A binder for this site on a bacterial phosphoesterase has to cover exposed aromatic side chains while accommodating the acidic and basic residues around them. The surface is mostly helical, and the chemical problem is to exclude water from its rings without stranding its charges.

Target sequence: MKIGVLSDTHDQWEKIHKAVKIFNDQRVQLVIHCGDWVSPFTLAFYKDLRAPMKGVFGNNDGDRFNHLKYVERLGLNIQFEERTLKIHIAGRKIFVYHGDYGDVTDALVTCGRYDAVFHGHTHQKINKTFGKTLSLNPGTLMPVTDEKIRGASIAVYETKTNTAALHSLS

Starting nanobody (VHH): QVQLQESGGGLVQPGGSLRLSCAASGFTSDYLFMTWVRQAPGEGREWVSSIDIEDGMKYYADSVKGRFTIARDNVKNTLYLLMDSLKSDDTAVYYCARIGLDGRRISWGQGTQVTVSS

The predicted pose of the binder on its target:
Amino acid sequence: MKIGVLSDTHDQWEKIHKAVKIFNDQRVQLVIHCGDWVSPFTLAFYKDLRAPMKGVFGNNDGDRFNHLKYVERLGLNIQFEERTLKIHIAGRKIFVYHGDYGDVTDALVTCGRYDAVFHGHTHQKINKTFGKTLSLNPGTLMPVTDEKIRGASIAVYETKTNTAALHSLS
Amino acid sequence: QVQLQESGGGLVQPGGSLRLSCAASGFTSDYLFMTWVRQAPGEGREWVSSIDIEDGMKYYADSVKGRFTIARDNVKNTLYLLMDSLKSDDTAVYYCARIGLDGRRISWGQGTQVTVSS
């Protein structure tokens, strides 16, 4: 099964719309947001997403009440968790964490308990295996001016192979 | 069709203030937010501030919090942006926008230039 993964969308509504189109075209069955949604009004741009969505809040997600309010008002299929999300789906154990404490991310990736760890925060694309665990950071939707970040991106994770593909948004 | 027209831009020194206006005409019942967005030369569009039409909740980008104030006059159907403590990196074309209930219908104004320069 395919899972869409994005993070650190930081109010980039035009790129949110592009991401939704890619996830729909890829026929993902679930979308995971690893945090830093930022402004609740941008939730309107997920309205055309066909798959259900789950996510965690990040360090820049201060207005959490209004995120919940807009989900209800707009009839969106989005569920939020405060800090962490554990998913067991299609035989895979997946941990979702925004990544605001790097030592926690490192522990999750190296502990051997998970098939994958989806994270964000650094805005850096990561698609690397440590032991059995895939460390996946889908990047950010922010405009890129830093050579370390190198453009807006999302990911599609495949449960059958425990691998992901990064998709550039331009 | 909604038409949006910005005004109130100009040249101002650092630390100065401006008030932008966005006059709206046409049908207005199908939108969720009124929004200010800015674009500096050679850059993408940056969200500045939004106001929820139904409950009046106001949202600000971190770069402008405490310096900018969004306000709406429902009688005149006009959106304002009061900009205080202006900095050189606030230099941009400022656009007013309406965001429809479906998140896809966005009506844009033509923009007003703000230049912060000594």

All structures and binding effects described here come from computation and would need to be confirmed by experiment. Residues are numbered sequentially along each chain, without an antibody numbering scheme.

In the starting model, binder T35, V37, I99 and W108 gather around target W13, while binder F33, W47 and I99 meet target F41. CDR2 faces target Y70 and R73, and CDR3 reaches target H17, F45 and D48. Each round makes one or more swaps in the baseline, the best design up to that point.

## Round 1: D52->L

Binder D52, in CDR2, lies against target Y70, hydrogen-bonds to it and forms a salt bridge with target R73. D52->L is predicted to impair binding, so the baseline stands. The variant cannot be placed reliably on the target. Leucine is close to aspartate in size but can make neither polar interaction, which probably accounts for the loss.

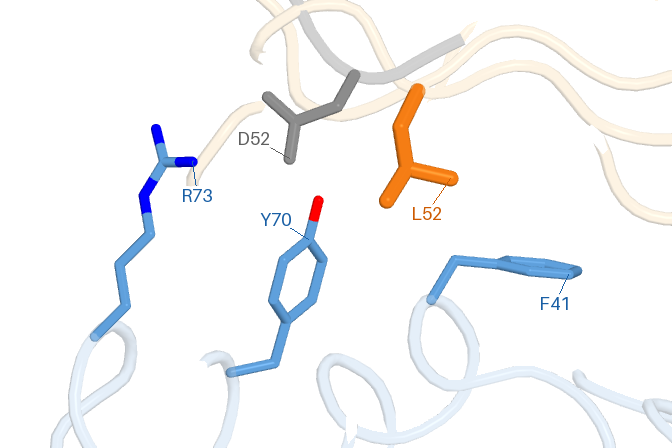
D52->L beside target F41, Y70 and R73, with the old side chain in gray, the new one in orange and target residues in blue. The close-ups each come from a single predicted structure, whose polar contacts are dashed; the discussion ignores those that don't recur across predictions.

## Round 2: M57->T

M57->T shortens a CDR2 side chain that only grazes target N66. The calculation favors the swap, and it enters the baseline. T57 sits at the edge of contact with target N66 and K69. A small polar residue may suit these neighbors, although such faint contacts do not explain the gain.

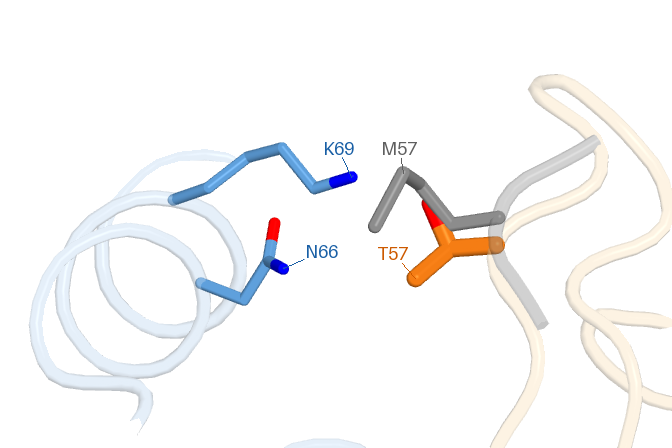
M57->T with target N66 and K69.

## Round 3: R104->Y

In CDR3, R104 rests against target H17 and D48 and pairs its charge with D48. R104->Y leaves predicted binding about the same and is not adopted in this round. Tyrosine keeps the packing on both residues without the salt bridge, suggesting that the charge is dispensable.

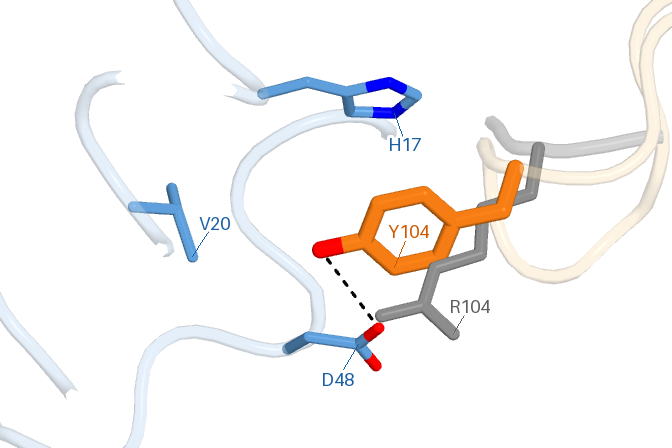
R104->Y near target H17, V20 and D48.

## Round 4: E54->Y

E54->Y replaces a CDR2 glutamate that forms a salt bridge with target R73. The calculation has no clear preference, and the baseline is unchanged. Y54 only brushes that arginine, so the original ion pair seems to contribute little, as is common for salt bridges that compete with water.

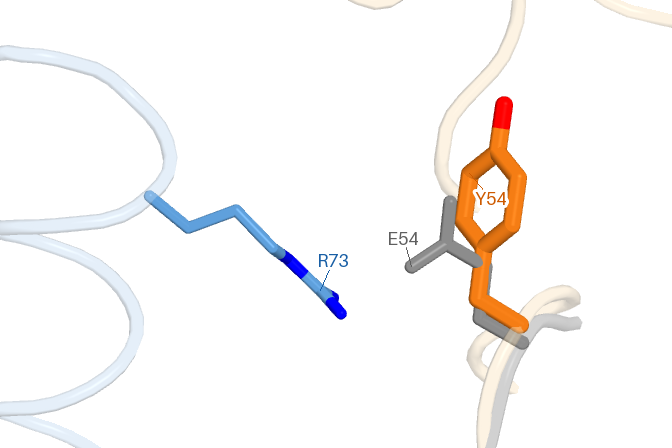
E54->Y alongside target R73.

## Round 5: R104->N

R104->N puts a short amide in place of the arginine that contacts target H17 and bridges to target D48. Predicted binding holds about level, and the swap is set aside. N104 hydrogen-bonds to both target residues, which may compensate for the lost packing and charge pair.

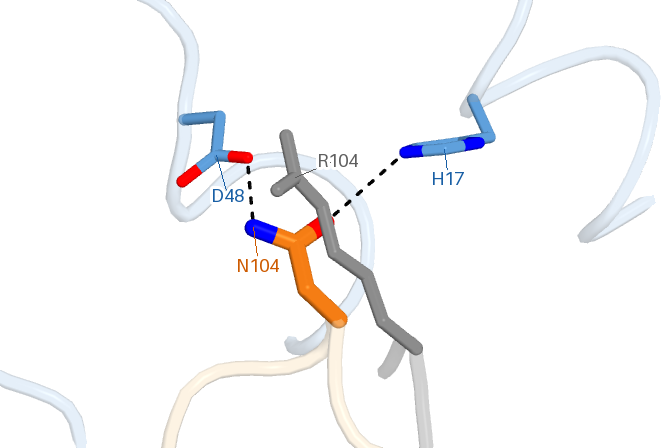
R104->N with target H17 and D48.

## Round 6: Y59->K

In the baseline, CDR2 residue Y59 packs against target P40, F41 and Y70 and hydrogen-bonds to Y70. Y59->K is disfavored by the calculation, so tyrosine stays. No dependable bound structure emerges. A flexible, charged chain is probably a poor substitute for a ring that supplies both a broad surface and a positioned hydroxyl.

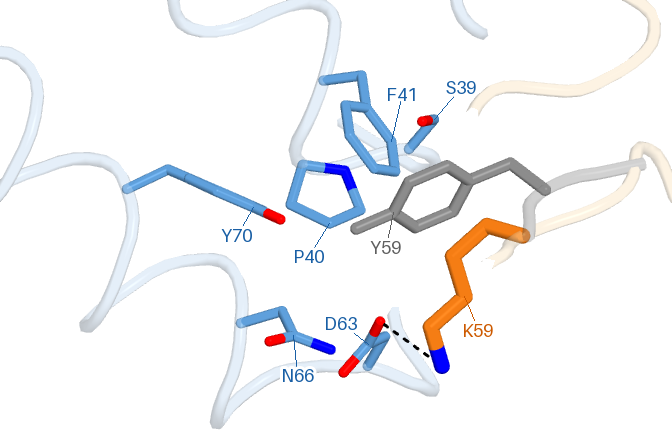
Y59->K among target S39, P40, F41, D63, N66 and Y70.

## Round 7: G103->F

G103->F adds a ring in CDR3 where glycine lightly touches target A44 and F45. The swap is predicted to impair binding and is dropped. The modelled complex is too uncertain to assign new contacts. The ring may lack room, or the loop may need a backbone conformation that glycine adopts most easily.

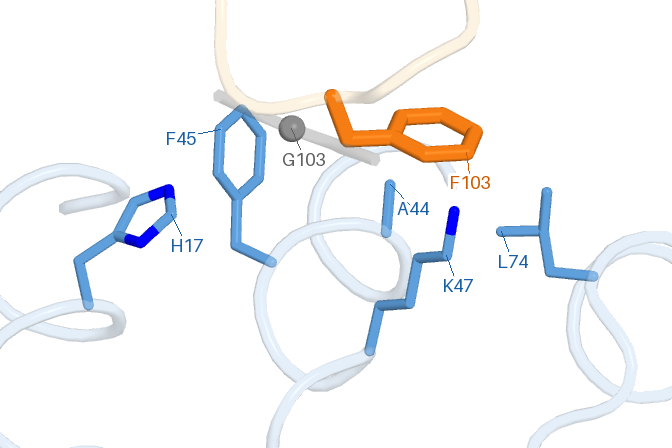
G103->F with target H17, A44, F45, K47 and L74.

## Round 8: D55->L + G103->A

Binder D55, in CDR2, forms a salt bridge with target K69, while binder G103 skims target A44 and F45. The calculation disfavors D55->L + G103->A, and neither swap is kept. The variant has no trustworthy placement on the target. Losing the charge pair, restricting the CDR3 backbone or both could be responsible.

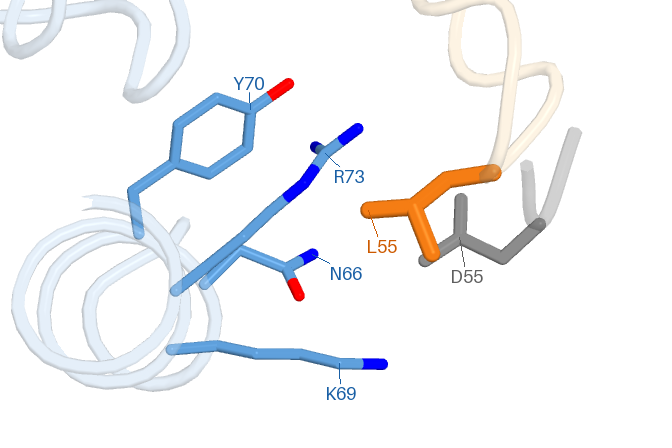
D55->L near target N66, K69, Y70 and R73.

## Round 9: D52->E

D52->E lengthens the acid that packs and hydrogen-bonds with target Y70 and pairs with target R73. This is predicted to impair binding severely, and aspartate remains. The new contacts cannot be read with confidence. Together with round 1, the result suggests that this position needs a carboxylate at a precise distance from the backbone, so conserving charge is not enough.

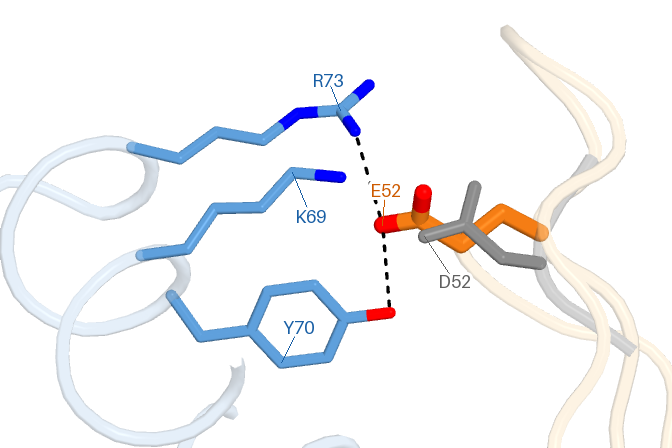
D52->E beside target K69, Y70 and R73.

## Round 10: I99->L

I99->L moves the branch point of a CDR3 side chain that, in the current baseline, packs against target F45. Computed binding is essentially unchanged, so the baseline holds. Leucine meets the same ring, and apparently offers an equivalent hydrophobic surface.

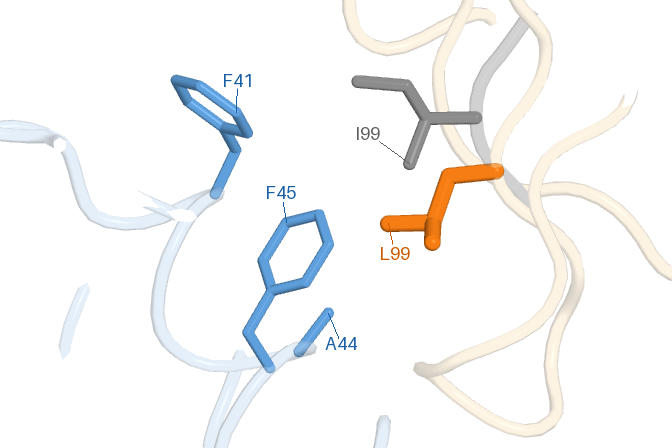
I99->L with target F41, A44 and F45.

## Round 11: I99->F

I99->F places a larger, aromatic side chain at that same contact with target F45. The swap is predicted to improve binding and joins the baseline. F99 reaches target W13, F41 and F45, although binder Y59 loses its contact with F41. The ring probably fills the aromatic patch more completely than either isoleucine or leucine.

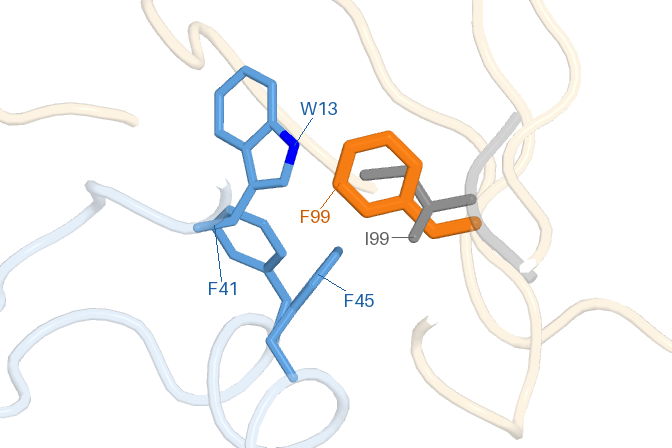
I99->F among target W13, F41 and F45.

## Round 12: L32->P

CDR1 residue L32 lies against target Y70 and L74. L32->P is strongly disfavored by the calculation and is discarded. With no reliable bound model, the cause can only be inferred. Proline lacks leucine's reach, removes a backbone NH and constrains the loop, which could also displace neighboring binder F33.

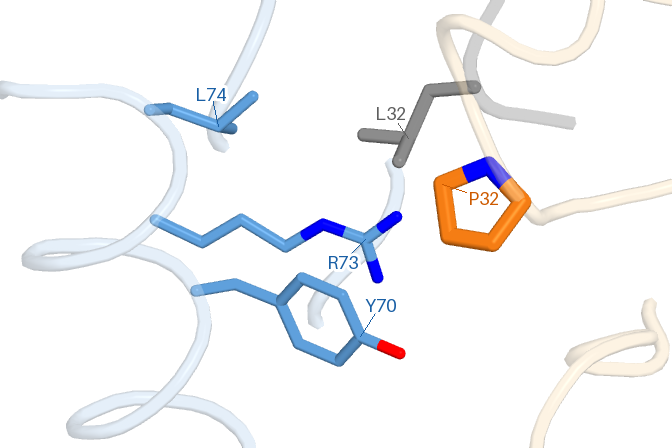
L32->P near target Y70, R73 and L74.

## Round 13: E54->K + R104->Y

Binder E54 pairs with target R73, and binder R104 now packs and forms a salt bridge with target D48. The calculation favors E54->K + R104->Y, and both swaps are carried forward. K54 scarcely reaches R73, while Y104 lies against target H17 and D48 and hydrogen-bonds to D48.

That hydrogen bond may help, but neither swap can take the credit. R104->Y alone is neutral in round 3, on a baseline without F99, and E54->K is not tested by itself.

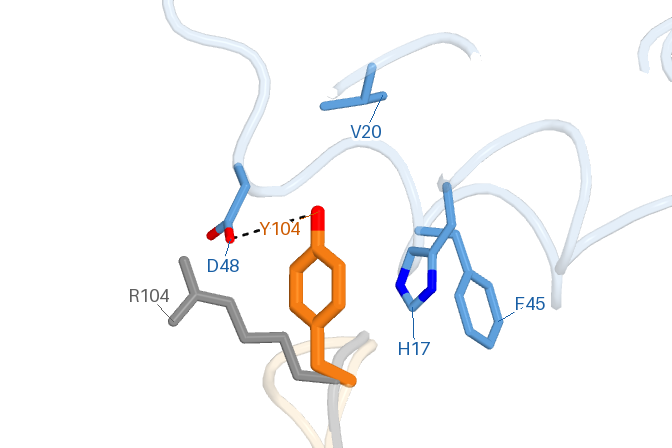
R104->Y with target H17, V20, F45 and D48.

## Round 14: T57->Q

T57->Q extends a CDR2 residue that is in marginal contact with target N66 and K69. The calculation rates the two designs about equally, and threonine is retained. Glutamine makes the same glancing contacts, consistent with a peripheral position that accepts polar side chains of different lengths.

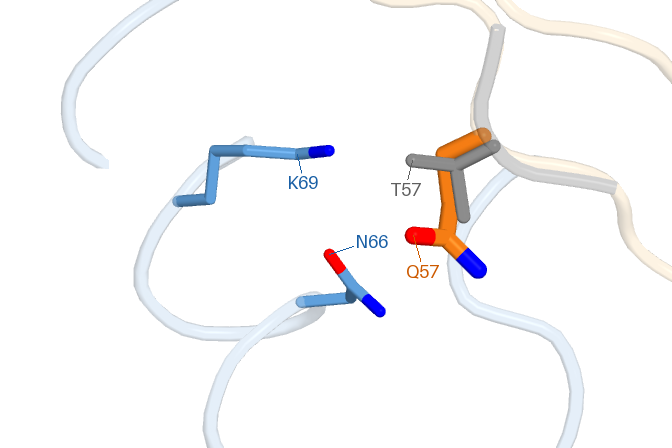
T57->Q beside target N66 and K69.

## Round 15: L101->H + G103->M

In CDR3, L101 grazes target K47 and L74, and G103 now makes a backbone hydrogen bond to target H17. L101->H + G103->M is predicted to impair binding, so both swaps are left behind. H101 gains a backbone hydrogen bond with target K47 and M103 packs against target A44 and F45, but the bond from position 103 to H17 disappears and binder F99 loses target F41. The new contacts may come at the cost of shifting the loop, though the effects of the two swaps cannot be separated.

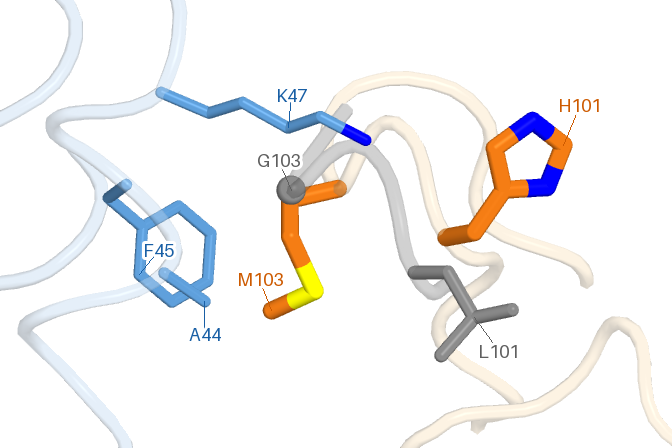
L101->H + G103->M with target A44, F45 and K47.

## Round 16: L101->D

L101->D puts an acid in place of the leucine that lightly touches target K47 and L74. The swap is favored by the calculation and becomes part of the baseline. D101 touches the same residues just as lightly, so direct contacts do not explain the result. Easier hydration or longer-range attraction to K47 is plausible, but no salt bridge is modelled.

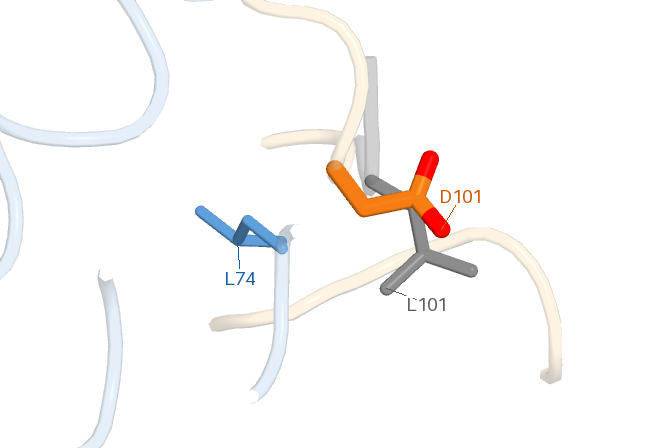
L101->D near target L74.

## The resulting design and its site

The best design overall carries E54->K + M57->T + I99->F + L101->D + R104->Y. The calculation favors it over the start by a large margin and models its interface with confidence.

Final sequence: QVQLQESGGGLVQPGGSLRLSCAASGFTSDYLFMTWVRQAPGEGREWVSSIDIKDGTKYYADSVKGRFTIARDNVKNTLYLLMDSLKSDDTAVYYCARFGDDGYRISWGQGTQVTVSS

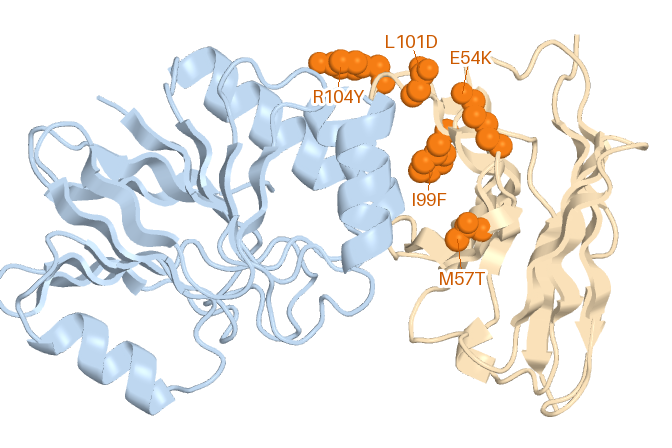
The whole final complex, with the target in pale blue, the binder in pale orange and side chains that differ from the start as orange spheres.

The predictions favor a binder that covers target W13, F41 and F45 with hydrophobic side chains, with phenylalanine preferred to isoleucine or leucine at binder position 99. Binder F33, V37, W47, I106 and W108 complete that cover, and binder R45 pairs with target E14, although no swap tests these positions.

Around target Y70, the calculation prefers leucine at binder position 32, tyrosine at 59 and the short acid D52. Binder D52 and D55 both pair with target K69 and R73 in the final model, though D55 is changed only alongside another swap. The binder's periphery appears more permissive: threonine or glutamine suits 57, aspartate is preferred to leucine at 101, and neither 54 nor 104 needs a salt bridge, with lysine and tyrosine favored there as a pair.

For predicted binding, the changes to avoid are lengthening the acid at 52 or making it hydrophobic, placing proline at 32, and trading the ring at 59 for lysine. Position 103 is best left as glycine, since every variant with a side chain there is disfavored, although only phenylalanine is tested alone.